Changing a minibinder against a Streptomyces DUF6415 protein

The target is a DUF6415 family natural product biosynthesis protein from Streptomyces.

Target sequence: MTKQSIPSSQPYAVDLTTISHTVNQALELRLSLPEREWTDRTTLKLRGHLATLIGDDIWSIETPQSRALIKEAHALLRDAAQPTEATPPGFAYDYMRSLALATRTTVAVYRLRQVNRDKKSRAAEGER

Starting binder, the first reference: DRRERSSEKLKLVAALFYDLLRYYLRPYPGGGSPEYFQAILDKLFEALWNSFDDEESSEEVIFAYYRIHKLFHEFIRRLR

The two are predicted to dock like this:
């Protein structure tokens, strides 16, 4: 039987495939700006994704670079950074892409740290 | 050794950015919009990202790539 369902609770895994899909959509080549509603909805998805990623305790091990990334992510997520109805469409699109770049980077580092965490868990289980 | 590879790839990305600027900003009819130019740069950066071997990827490489990509994103934004 193929295991296709993952436990719905979030204790072990962030859905990096879904997050990466949202990032790829946000960064797709476009000949014109997308509809503002689409930009805003994608922004909300990316804000949620980024917040989820940086909230994981995997970031408790800090390097100067990861500390800077997390700080930048928090700056992007502040209320003052978020577009409003008055924000011009080009600026709102630009914010969405800034989120996408930060999220893409965060996913890549998360994957590396997750692999190391999984290897340590398997090594601990393999001992007598 | 990995730092030298990151430095070499950063130089490659800067050279590609310069070539793109030369190509897209030269006077020609119907020159691109900042959104179009930025999207093309993002595709080139995606291709560069996909060129990294998973085994050779490290946090240093990922962060170096991010900082250059972000710098060019901000630079393109200022061109509008």

All structures and effects on binding described here come from computed models of the complex, not from measurements.

Problem 1. What does A39->S/F45->L/F63->M do to the starting binder?

Solution. The modelled interaction is about as strong as before, so the reference stays. In binder helix 3, F63 lies against target Q65, S66, L69, T105 and V109, while M63 keeps only Q65 and L69. Binder S39 loses target L29, and position 45 makes no steady contact. New polar links, from binder E46 to target R104 and binder E59 to target T63, may offset the lost packing.

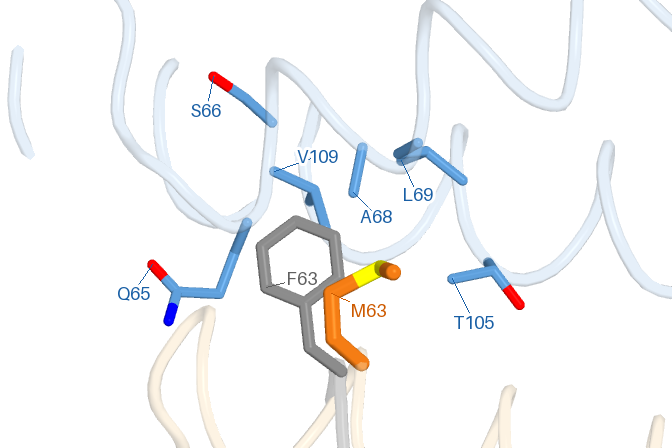
F63->M, with the old side chain gray, the new one orange and target residues, including Q65, L69 and V109, blue. Each close-up shows one of several predicted models, with close polar atoms joined by dashes; only those that persist from model to model count as bonds in the text.

Problem 2. How does Y36->L/Y65->W/R67->H fare?

Solution. The modelled interaction gets weaker, and the variant is dropped. Binder Y65 grazes target R104, and binder R67 grazes target A68, L69 and E72; neither replacement holds a steady contact. Binder L36 only brushes target L31, while binder I62 loses target L112. These small losses may add up.

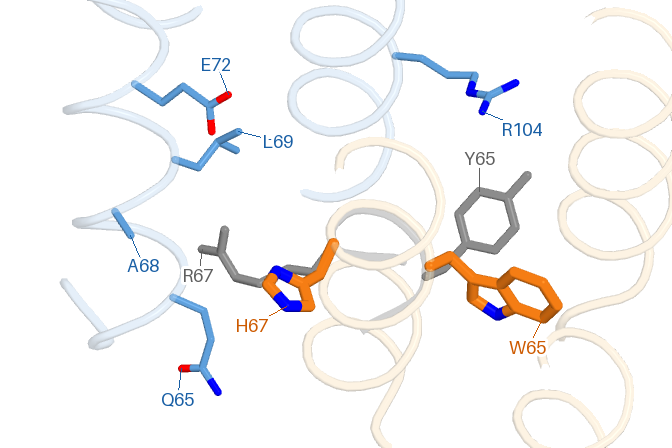
R67->H/Y65->W near target A68, L69, E72 and R104.

Problem 3. What follows from E46->P/E59->K/F63->M?

Solution. A much weaker modelled interaction follows, and the binder cannot be placed reliably. In the reference, binder E59 forms a salt bridge with target R113, which lysine would probably repel. Proline at 46 could also disrupt binder helix 2, so the blame cannot be assigned to one change.

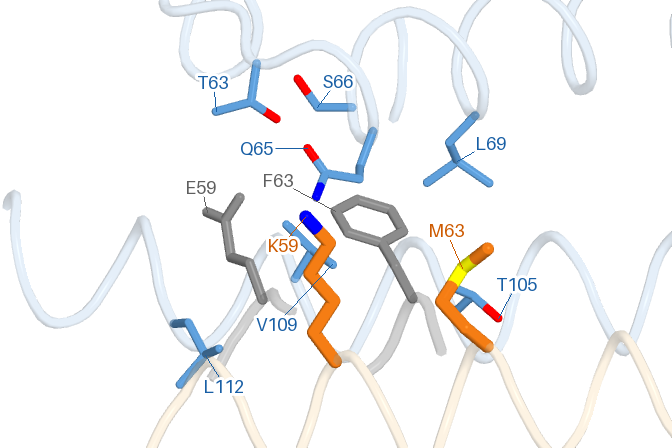
F63->M/E59->K overlaid on the reference pose, with target T63, Q65, L69 and V109.

Problem 4. How does E35->A/S57->A/E59->P/K70->G compare with the reference?

Solution. It is far weaker in the model, with no dependable bound arrangement. The changes remove the side chains behind two salt bridges, binder E59 to target R113 and binder K70 to target E72. Proline and glycine are also poor helix formers and may unsettle helix 3.

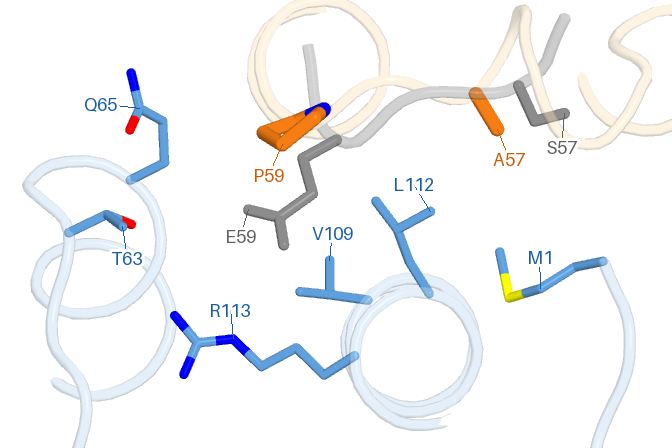
E59->P/S57->A beside target V109, L112 and R113.

Problem 5. What is the effect of D42->S/E46->N/E59->D?

Solution. The predicted interaction weakens, leaving the starting binder as the reference. Binder D59 keeps the salt bridge to target R113 but, one carbon shorter than glutamate, no longer rests on target V109. Binder position 42 trades its salt bridge with target R97 for a hydrogen bond. A new hydrogen bond from binder N46 to target R104 apparently does not compensate.

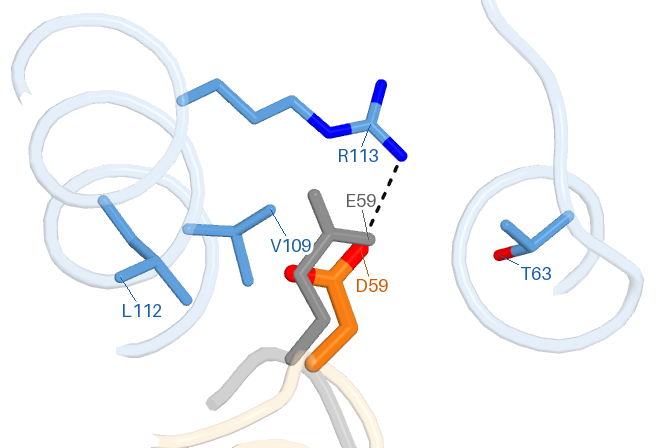
E59->D with target T63, V109, L112 and R113.

Problem 6. What happens with Y36->E/F63->V/H69->Y?

Solution. The modelled interaction gets stronger, and this variant becomes the reference. Binder V63 keeps only target Q65 among phenylalanine's partners, binder Y69 lies on target L101 as histidine does, and position 36 still has no steady contact. Elsewhere, binder H73 loses its hydrogen bond to target S98, but binder E46 pairs with target R104, binder E59 hydrogen bonds to target T63, and binder E60 meets target Q65. The E46 and E59 gains also accompany M63 in the first variant, suggesting that less bulk at 63 lets the helices settle differently.

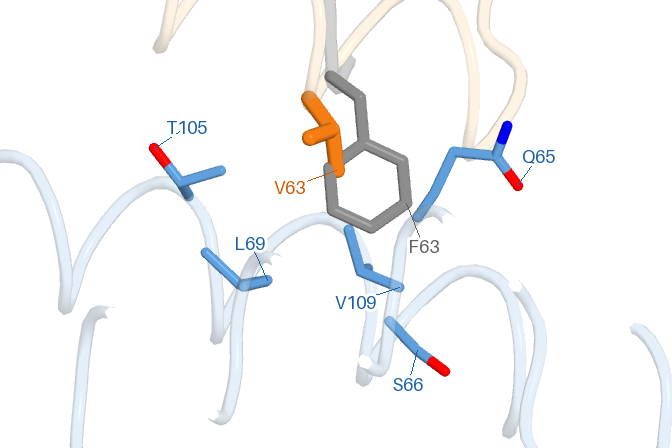
F63->V among target Q65, S66, L69, T105 and V109.

Problem 7. How does the new reference respond to K43->E/E60->W/I62->G/V63->S?

Solution. Predicted binding falls sharply, and the binder's placement becomes uncertain. In the reference, binder I62 sits against target A108, V109 and L112, a nonpolar patch that glycine cannot cover. That is a plausible cause, although the other changes also alter residues touching target L29 and Q65.

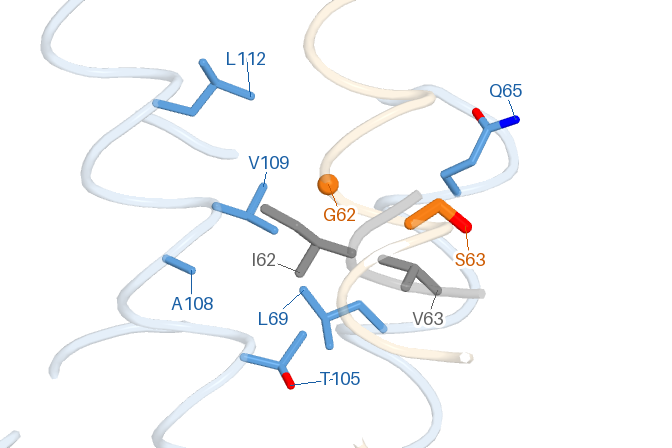
I62->G/V63->S facing target Q65, A108, V109 and L112.

Problem 8. What does E59->S/E60->Q/V63->N do?

Solution. It makes the modelled interaction much weaker and yields no trustworthy complex. All three original binder residues touch target Q65, and E59 also reaches target T63, V109 and R113. Short, neutral serine cannot replace that salt bridge, and asparagine at 63 may suit the helix poorly.

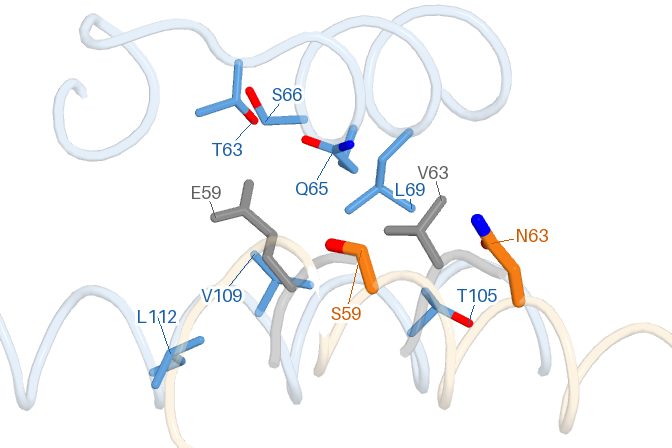
E59->S/V63->N near target T63, Q65, L69 and V109.

Problem 9. How does A39->Y/D42->N/R77->V fare?

Solution. The modelled interaction strengthens, and all three changes are carried forward. In the outgoing reference, these positions make little or no contact. Now binder Y39 extends from helix 2 onto target L29, R30 and L31, binder N42 hydrogen bonds to target R97, and binder V77 rests against target F91 and D94. Binder Y69 and H73 add hydrogen bonds to target R97 and the D94 backbone, respectively. The broader interface probably explains the gain.

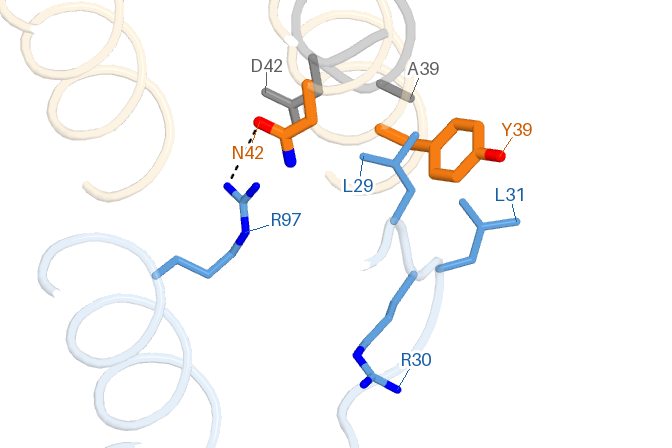
A39->Y/D42->N with target L29, R30, L31 and R97.

Problem 10. What comes of N42->S/E59->S/R80->E?

Solution. The model gives a far weaker interaction. Binder S42 preserves the hydrogen bond to target R97, which points toward the other changes. Binder S59 still touches target V109 but loses the R113 salt bridge and the hydrogen bonds to target T63 and the S66 backbone. At the binder's end, R80 pairs with target D94, whereas E80 brings two negative charges together.

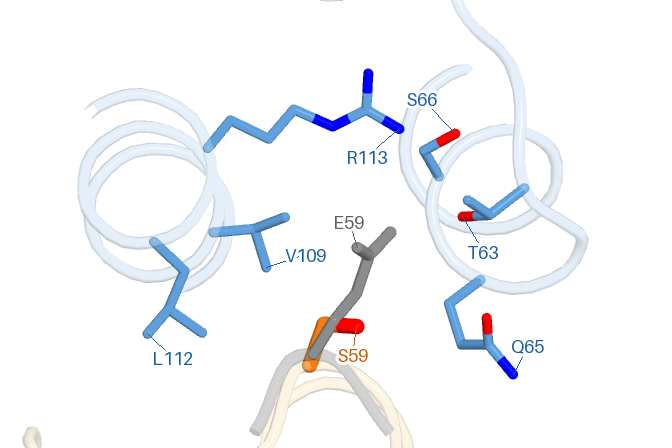
E59->S beside target T63, S66, V109 and R113.

Problem 11. What is the result of G32->E/Y66->F/R78->G?

Solution. The modelled interaction gets much weaker. Binder F66 retains tyrosine's packing with target L69, L101, A102 and T105 and adds E72, while binder positions 32 and 78 have no steady partners. Binder N42 loses its bond to target R97, and binder E59 loses packing with target T63 and Q65. These contacts hardly explain so large a drop. The missing hydroxyl may matter, though it makes no steady bond to the target in this reference, or G78 may loosen helix 3.

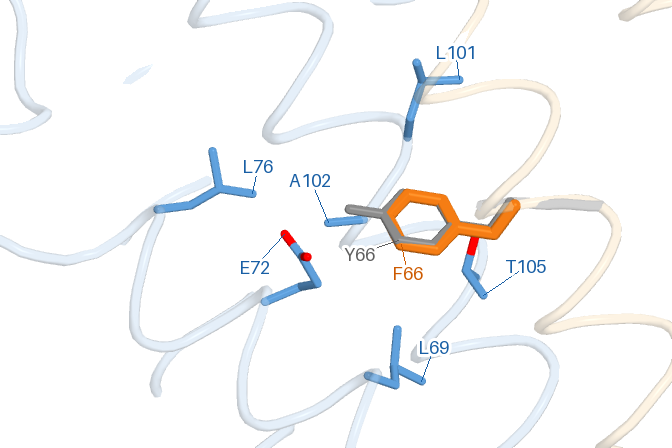
Y66->F among target L69, E72, L101, A102 and T105.

Problem 12. How does E60->N/H73->Y/R80->E compare?

Solution. Its predicted interaction is far weaker, with no reliable placement. In the reference, binder H73 hydrogen bonds to target S98 and the D94 backbone, a geometry the larger tyrosine may not fit. Binder E80 again puts an acid in place of the salt bridge partner of target D94.

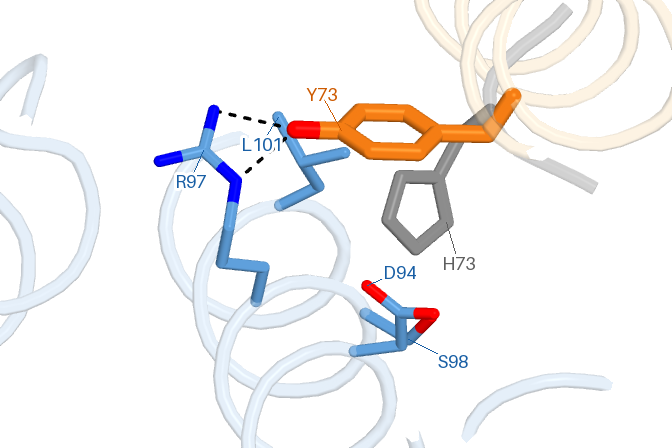
H73->Y near target D94, R97, S98 and L101.

Problem 13. What happens with Y39->W/N42->G/Y66->F/R80->Y?

Solution. The modelled interaction weakens greatly. Binder W39 keeps target L29 and L31 but not R30, binder G42 gives up the bond to target R97, and binder Y80 cannot form the salt bridge to target D94. Binder H73 also loses its bond to target S98. Binder F66 again keeps the ring's packing, yet both variants carrying it do badly, a hint that tyrosine is preferred.

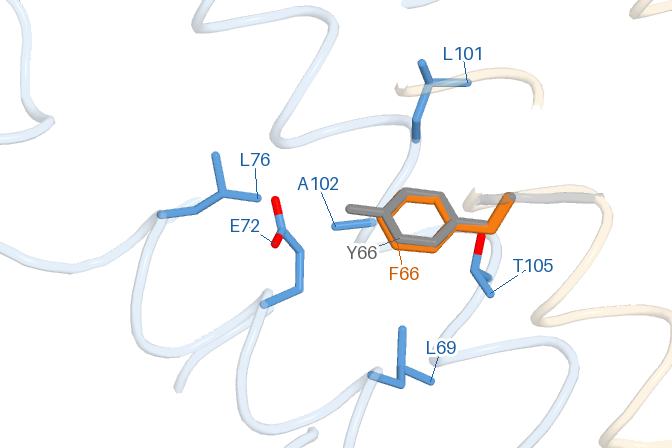
Y66->F with target L69, E72, L76, L101 and T105.

Problem 14. What is the effect of E59->A/Y66->I/K70->S?

Solution. Predicted binding is much weaker, and no convincing complex emerges. Alanine and serine cannot maintain the salt bridges to target R113 and E72, and isoleucine lacks the flat ring that covers target L101, A102 and T105. Helix 3 probably loses several anchors at once.

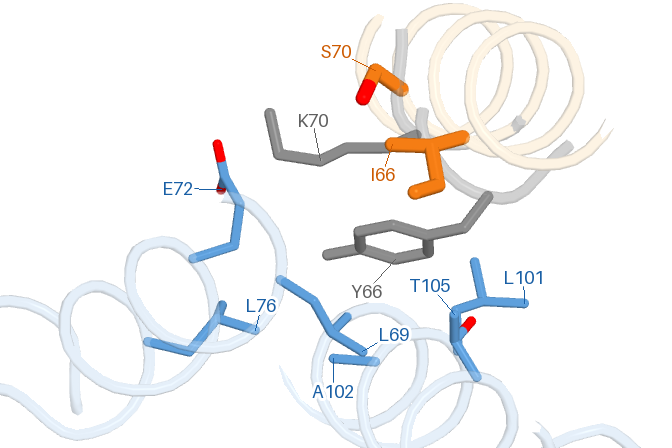
Y66->I/K70->S overlaid on the reference pose, with target L69, E72, L101 and T105.

Problem 15. How does the reference respond to S57->A/E59->R/V77->F?

Solution. The modelled interaction becomes far weaker, so the ninth variant remains the reference. The binder's position is too uncertain to read contacts, but R59 would bring a positive charge toward target R113, as lysine would. Binder F77 might also crowd target F91 and D94, where valine fits.

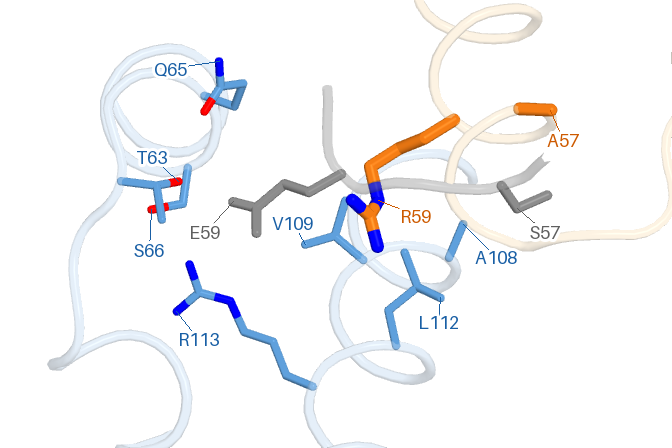
E59->R/S57->A overlaid on the reference pose, with target T63, V109, L112 and R113.

Problem 16. What does Y65->H/R67->F/H73->S/R80->K do?

Solution. The modelled interaction gets stronger, and the variant becomes the reference. Binder R67 has no steady partner beforehand, whereas F67 lies across target A68, L69 and E72, and neighbouring binder Y66 regains a hydrogen bond to target E72. Binder H65, like tyrosine, only grazes target R104. There are losses too: binder positions 73 and 80 release target D94, binder Y39 leaves target L29 and R30, and binder N42 loses its bond to target R97. The gains around F67 plausibly outweigh them, although that change is not tested alone.

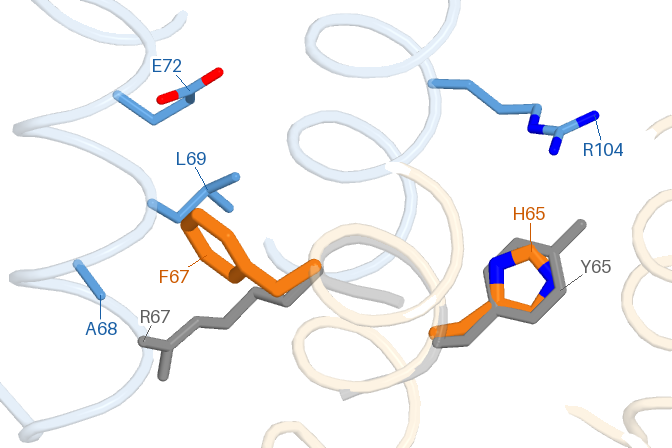
R67->F/Y65->H beside target A68, L69, E72 and R104.

This last variant is the best overall, with a far stronger modelled interaction than the start. It carries Y36->E/A39->Y/D42->N/F63->V/Y65->H/R67->F/H69->Y/H73->S/R77->V/R80->K.

Final binder: DRRERSSEKLKLVAALFYDLLRYYLRPYPGGGSPEEFQYILNKLFEALWNSFDDEESSEEVIVAHYFIYKLFSEFIVRLK

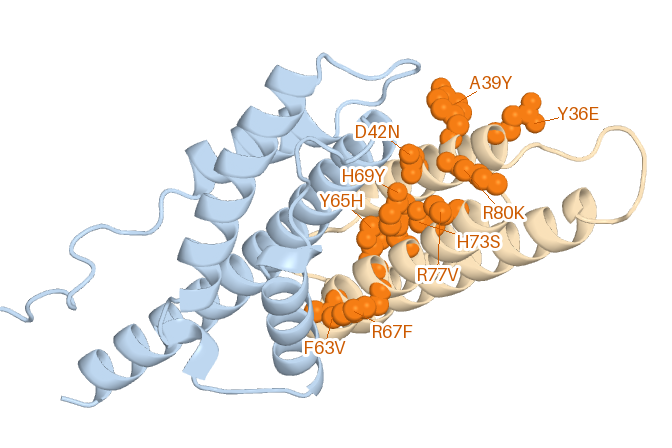
The whole final complex, with the target pale blue, the binder pale orange and side chains that differ from the start as orange spheres.

The predictions favor a binder that lays helix 3 along the target's nonpolar surface and secures it with salt bridges. Since every variant combines changes, the preferences at single positions are inferences. Binder I62 supplies an aliphatic side chain for target T105, A108 and V109, and a compact V63 suffices against target Q65 and L69. Aromatic rings suit the next stretch: binder Y66 covers target L101, A102 and T105 while bonding to E72, binder F67 covers target A68 and L69, and binder Y69 rests on target L101.

Around this core, the predictions favor glutamate at binder 59, with the charge for target R113 and the reach for T63, S66 and V109, and lysine at binder 70 for target E72. Binder E60 leans on target Q65, and helix 2 adds E46 and W49 against target R104. Contacts near target L29, D94 and R97 appear more negotiable. The models argue against shortening, neutralizing or reversing binder E59, replacing binder Y66, placing an acid beside target D94, and putting proline or glycine into the contacting helices.